# Mutations in a minibinder against a Streptomycetaceae GNAT family N-acetyltransferase

Target sequence: MLAVDVRQALRDGRTVEESAARAWRFSARTVDQHGDFLLAFVDGGVCVGAFEIRGSRADDGSGGKYLFDLAPAGRFRWALGRRLPLPPGRNPARILTGQHLRQFLDAEPRRAFGTGQD

Starting binder sequence: MTRRDRREYDREFFEVGREFGYPPETIRKAHRAGDNSGKVKRSESRIFIEAVFDILERMDAKRAARAAAQ

The two are predicted to dock like this:
Amino acid sequence: MLAVDVRQALRDGRTVEESAARAWRFSARTVDQHGDFLLAFVDGGVCVGAFEIRGSRADDGSGGKYLFDLAPAGRFRWALGRRLPLPPGRNPARILTGQHLRQFLDAEPRRAFGTGQD
Amino acid sequence: MTRRDRREYDREFFEVGREFGYPPETIRKAHRAGDNSGKVKRSESRIFIEAVFDILERMDAKRAARAAAQ
């Protein structure tokens, strides 16, 4: 499963789906092995879209970037509004493996962000 | 997460997967979904990712219900 940071594209006035579809730096191997579903996230790793990847192609003009043919994945609606279990780093294009997905229900659910602040 | 906390999480994950009626092999592969095996085809990975989200949603609902009952 893939996850992509759509903050900048949303600020540019694109929809979540338009933003998630174009264009992300992944290796061909990554897209082949993990290109089943795509989650779009914003600040704090908050999920704002969940999609099925119906097709992918390399973007000839961008070298090493991929374009996705997306459809809504209503099955993953549960993920919307939740913090994604993202690996550390600043990369806007991420891989979510089983080890990451198992952390979705972290022992501190929702982190009780109100414990110190409102 | 500690090793003990991870073992408890994994036990719950497999228990919930069995409650859904998933075969044990499907639950094992769902538990590892997207892990870099290099041998899992994308079509197979989709089935396991879908199972992961089914199981996680049910686990979350069970945890919320337990918290509300206190």

The target was a GNAT family N-acetyltransferase from Streptomycetaceae. Its site comprised a hydrophobic patch (M1, F37, F76, W78, L101, F104 and L105) bordered by acidic D36 and E52 and basic R75, R82 and R102. The 70-residue binder laid its third helix across this patch, while its first two helices and the loop after them reached the target segment from T97 to L105. All structures and binding effects described here came from computation rather than measurement.

## H31L+E57L

The predicted effect of H31L+E57L on binding, judged against the starting design, was a large reduction. In helix 2 of the binder, H31 had rested against target R102 and made a backbone hydrogen bond to it, while E57 in helix 3 had lain against target W78. The mutant could not be placed reliably on the target, so the loss could not be traced to either leucine.

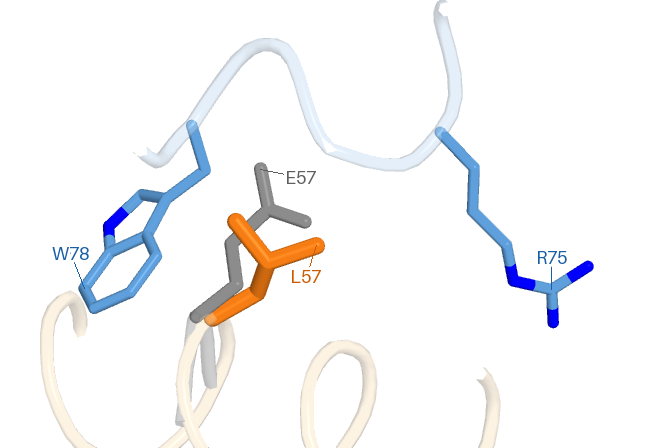
E57L overlaid on the earlier design's pose, with the old side chain in gray, the new one in orange and target R75 and W78 in blue. Here and below, any dashes link polar atoms that lie close in one sampled model; the text counts only contacts that most of the models share.

## G38N+R46V+R63I

When G38N+R46V+R63I was examined, modelled binding was greatly diminished. Binder R46 had stretched over target D36 and F37 and formed a salt bridge with target E52. Binder R63 had contacted target L105, and G38, in the binder's loop, had grazed target Q33. No dependable complex emerged. Valine has neither the reach nor the charge of arginine, making R46V a plausible cause, though not an isolated one.

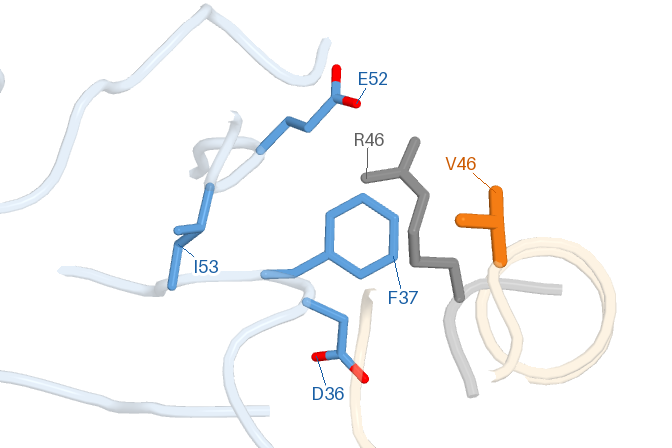
R46V overlaid on the earlier design's pose, beside target D36, F37, E52 and I53.

## S45N+R46I+E57Y

Mutant S45N+R46I+E57Y behaved in the prediction as a severely compromised binder. It replaced the serine that hydrogen-bonded to target D36, the arginine paired with target E52 and the glutamate beside target W78. Its position on the target was uncertain. Isoleucine, like valine, cannot form a salt bridge, which may again have mattered. The starting design remained the running best.

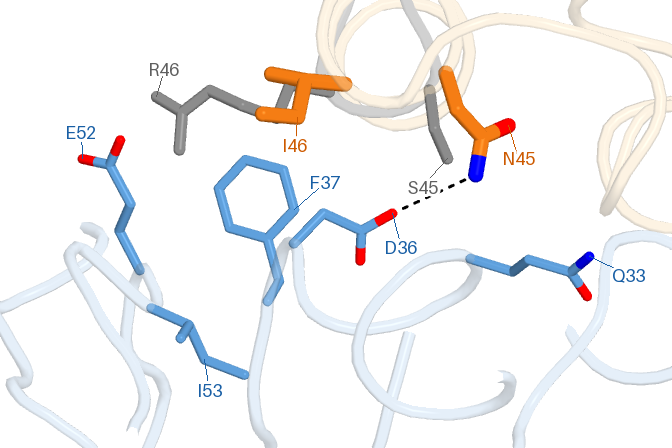
R46I and S45N with target Q33, D36, F37, E52 and I53.

## R32A+K41P+V52H

Under R32A+K41P+V52H, the interface was predicted to become stronger, and all three mutations were carried forward. The contacts changed too little to explain why. Binder H52 sat against target L101 as valine had, A32 brushed target R102 much as arginine had, and position 41 made no lasting contact either way. Removing a positive charge near target R102 may have eased repulsion, and proline may have stiffened the loop before helix 3, but these contributions could not be separated.

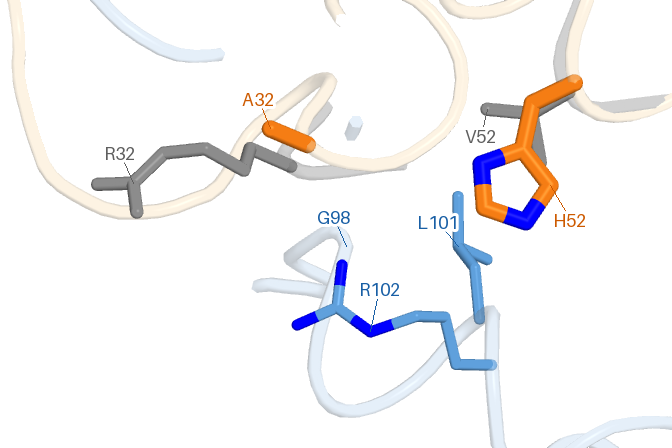
V52H and R32A with target G98, L101 and R102.

## R6V+E50D

Judged against the running best, the computed effect of R6V+E50D was a large reduction in binding. Valine removed the charge that binder R6 had held near target R102. Binder D50 kept the glutamate's contact with target F37 and its salt bridge to target R75, but no longer packed against that arginine.

The binder also shifted, gaining contacts with target L105 and D32. Its A33 and D35 lost their hydrogen bonds to the backbone of target G98, and its H31 no longer rested on target R102. These losses may have outweighed any relief of repulsion.

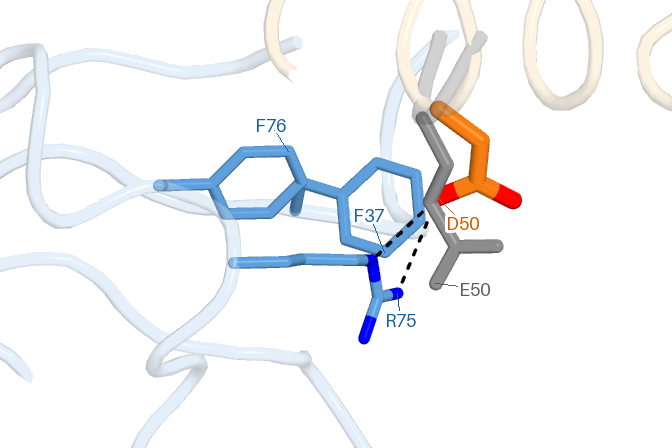
E50D with target F37, R75 and F76.

## G34T+G38S+F53W

Here G34T+G38S+F53W was examined, and predicted binding fell sharply. Binder F53 had nestled among target M1, F76, W78, L101 and F104, whereas the two loop glycines had only skimmed the target. No reliable binding mode was found. Tryptophan may have been too bulky for the hydrophobic patch, or the loop may have needed backbone angles that glycine adopts most easily.

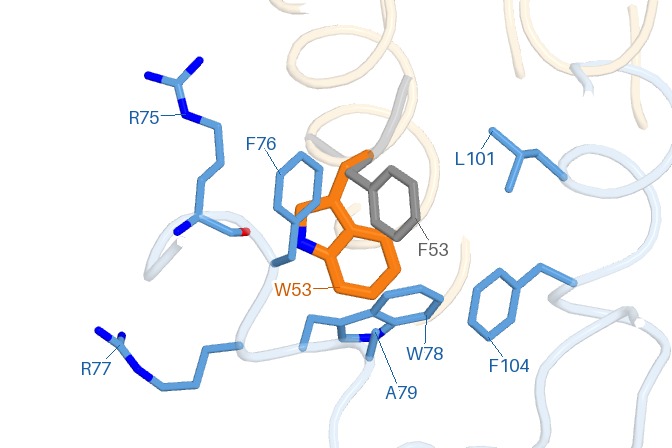
F53W overlaid on the earlier design's pose, among target residues including F76, W78, L101 and F104.

## H31E+S45N+D60V

Mutant H31E+S45N+D60V was modelled as a poorer binder than the running best. Binder V60 still touched target W78 and L105, but lacked the aspartate's hydrogen bond to W78 and salt bridge to target R82. Binder E31 made only glancing contact with target R102 despite its complementary charge, while N45 preserved the hydrogen bond to target D36. Other contacts were both gained and lost. The missing polar interactions at binder positions 31 and 60 offered the likeliest explanation.

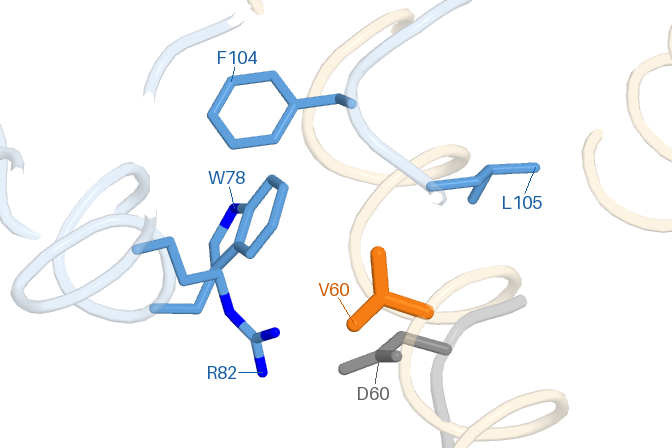
D60V with target W78, R82, F104 and L105.

## Y9I+R46Y+I49L

Under Y9I+R46Y+I49L, the computed interface became far weaker. In the running best, binder Y9 leaned on target R102, I49 lay against target M1, F37 and F76, and R46 both paired with target E52 and hydrogen-bonded to the backbone of target I53. The mutant had no well-defined placement. This fitted a need for arginine at binder position 46, although the other two mutations could also have contributed.

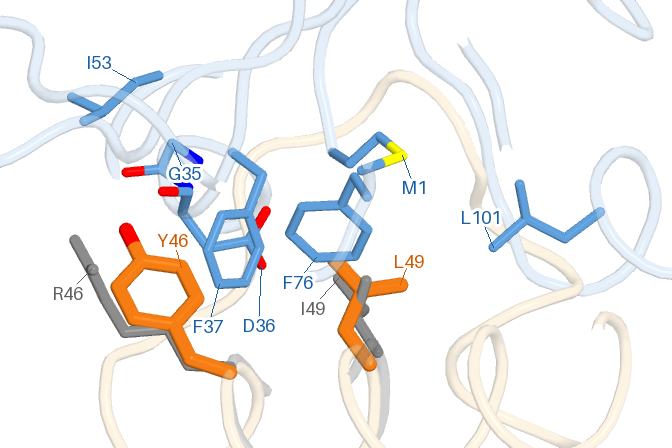
R46Y and I49L overlaid on the earlier design's pose, near target residues including M1, D36, F37, I53 and F76.

## Y9F+E50D+D54E

The expected effect of Y9F+E50D+D54E on binding was a large reduction. These conservative changes removed a hydroxyl near target R102 and altered the lengths of the binder's acidic side chains that paired with target R75. The resulting complex was too uncertain to interpret. E50D had now appeared in two much poorer mutants, suggesting that reach mattered as well as charge, but it was never tested alone.

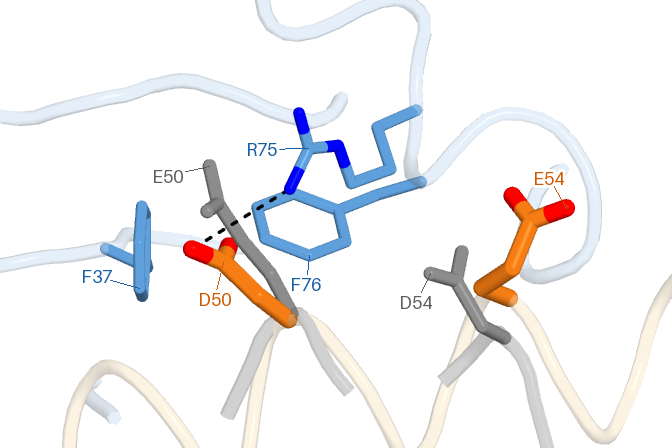
E50D and D54E with target F37, R75 and F76.

## S37D+I49T

When S37D+I49T was examined, predicted binding was enhanced, and this mutant became the running best. Binder T49 retained the isoleucine's packing against target M1, F37 and F76 and added a hydrogen bond to target D36. With both a methyl and a hydroxyl group, threonine appeared to suit this boundary between hydrophobic and acidic surface.

In the binder's loop, S37 had lightly touched target Q33 and H34, whereas D37 grazed target Q33 and R29, where the opposite charge may have helped. Binder D35 also gained a hydrogen bond to target T97. Neither mutation could be credited alone.

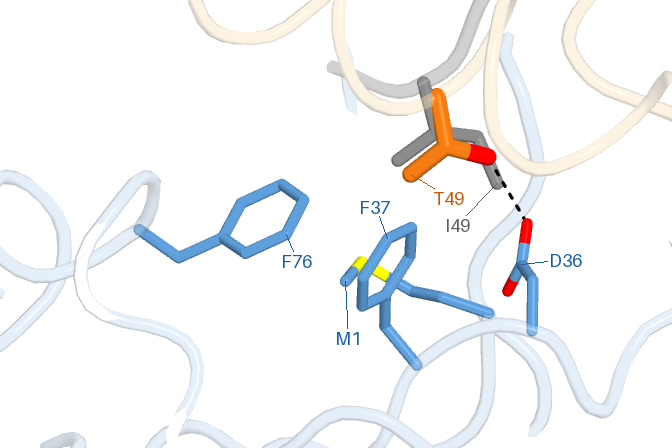
I49T with target M1, D36, F37 and F76.

## V40E+R46H+H52N

Mutant V40E+R46H+H52N behaved as a much poorer binder in the calculation and found no convincing position on the target. Binder V40 had made no persistent contact, and H52 had rested on target L101. At binder position 46, histidine, being shorter than arginine and mostly uncharged, was unlikely to maintain the links to target E52 and I53.

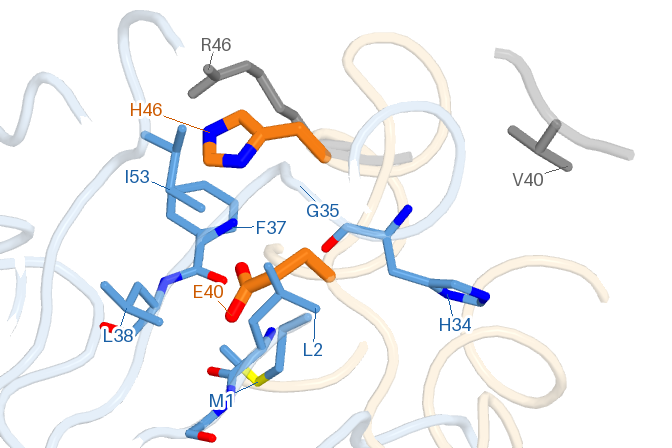
R46H and V40E overlaid on the earlier design's pose, near target residues including M1, H34, G35, F37 and I53.

## K39Y+R66K

Under K39Y+R66K, the interface was predicted to become much weaker. Neither original residue had engaged the target consistently, nor did the new K66. Binder Y39 settled against target D32 and H52 gained contact with target G98, while H31 lost its packing against target R102. These modest changes did not account for the size of the decline.

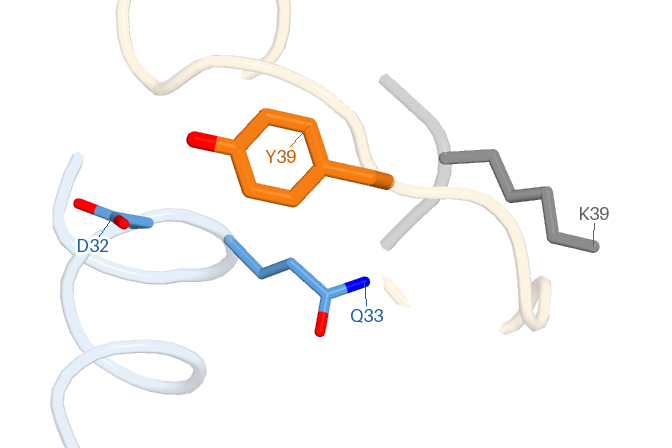
K39Y with target D32 and Q33.

## D37F+H52D

The modelled effect of D37F+H52D, relative to the running best, was a large reduction in binding. Binder D37 had lain at the polar edge near target R29 and Q33, and H52 against target L101. The mutant yielded no trustworthy complex. A carboxylate beside leucine and an aromatic ring in polar surroundings were both possible mismatches.

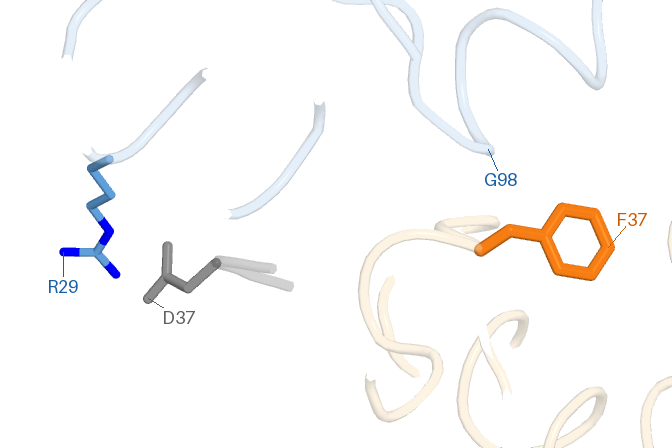
Binder mutation D37F overlaid on the earlier design's pose, with target R29 and G98.

## T49I+H52V

Here T49I+H52V, which restored two starting residues, was examined. Computed binding was greatly diminished. Binder I49 still contacted target F37 and F76, but lost target M1 and the hydrogen bond to target D36. Binder V52 met target L101 as histidine had. Elsewhere, binder H31 stopped packing against target R102, and binder R6 brought a like charge close to it. The result supported keeping T49 and H52 together without showing which mattered more.

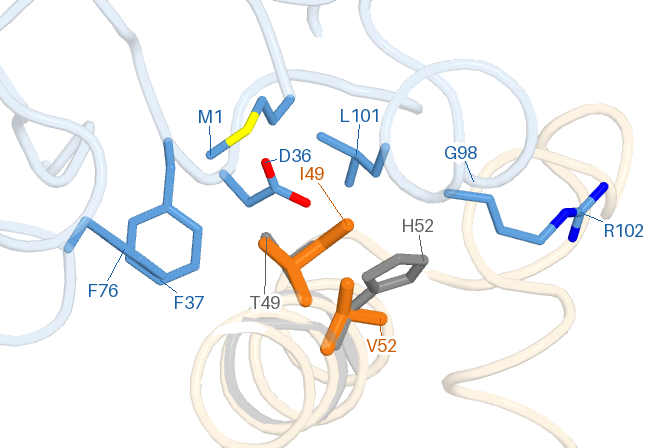
T49I and H52V with target residues including M1, D36, F37, F76 and L101.

## S45R+E50Y

Mutant S45R+E50Y was predicted to be a compromised binder. Binder R45 exchanged the serine's hydrogen bond to target D36 for one to the backbone of target D32. Binder Y50 spread over target F37, E52, R75 and F76 and hydrogen-bonded to E52, but gave up the salt bridge to R75. The backbone bond to target G98 moved from binder A33 to G34, and contacts with target T97 and M1 were lost. Broader packing apparently did not compensate.

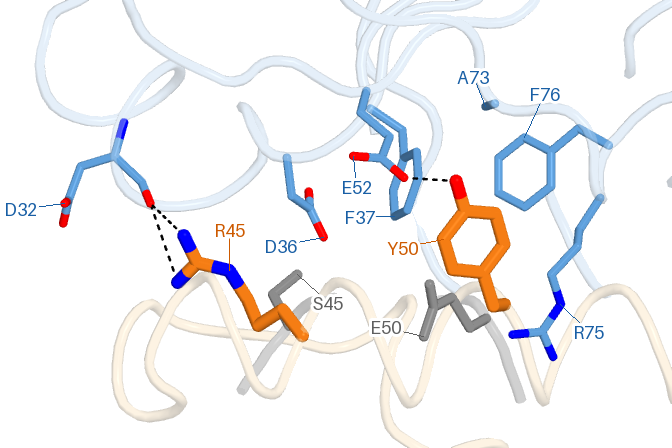
E50Y and S45R with target residues including D32, D36, F37, E52 and R75.

## F20L+K39Y

Under F20L+K39Y, the modelled interface became stronger, and both mutations were kept. Binder position 20, in helix 1, had no regular target contact before or after, and Y39 only brushed target D32 and Q33, so the contacts did not explain the gain. K39Y had fared far worse alongside R66K on the same background, which suggested that its partner mattered. L20 may have adjusted the binder's internal packing.

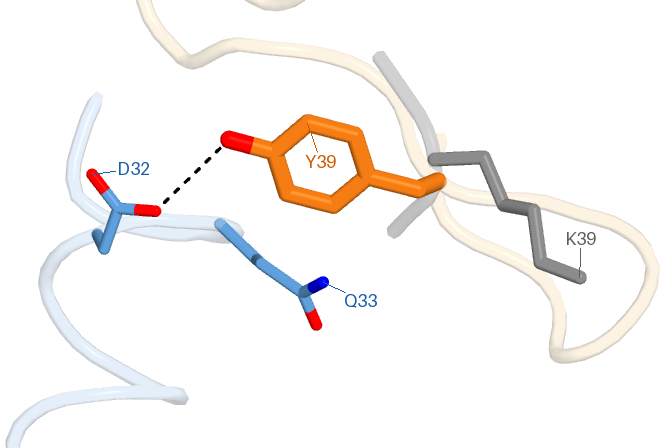
K39Y beside target D32 and Q33.

## The resulting design and the target's preferences

The best design overall carried F20L+R32A+S37D+K39Y+K41P+I49T+V52H. It was predicted to bind far better than the starting design, and its interface was modelled with confidence.

Final binder sequence: MTRRDRREYDREFFEVGRELGYPPETIRKAHAAGDNDGYVPRSESRIFTEAHFDILERMDAKRAARAAAQ

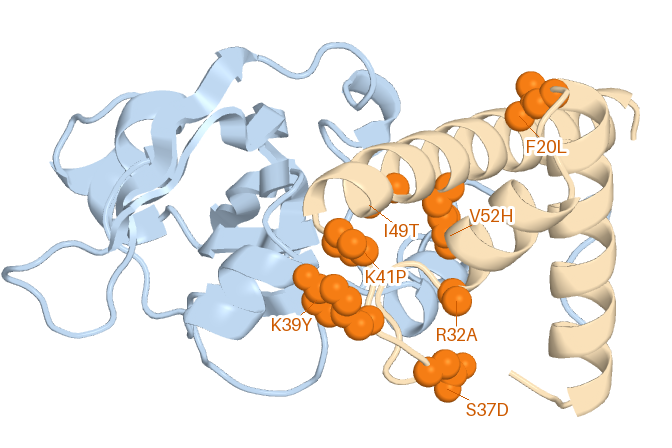
The whole final complex, with the target in pale blue, the binder in pale orange and side chains that differ from the start as orange spheres.

The predictions favored a helix that covered the target's hydrophobic patch with F53, L56 and M59 and met the surrounding charges with opposite ones: binder R46 with target E52, binder E50 and D54 with target R75, and binder D60 with target R82. Small hydroxyl side chains at binder positions 45 and 49 hydrogen-bonded to target D36, and T49 together with H52 was preferred to the more hydrophobic starting pair. Away from that helix, binder Y9, H31 and D35 held target R102, while the backbone of binder A32 and A33 bonded to target G98.

The predictions argued most consistently against replacing binder R46, since every mutant that did so lost a reliable placement. They also disfavored mutants that enlarged binder F53, replaced its loop glycines, shortened or neutralized E50, removed the charge of D60, or substituted Y9, H31, H52 or E57. Because every mutation was tested alongside others, these preferences remained inferences from combinations.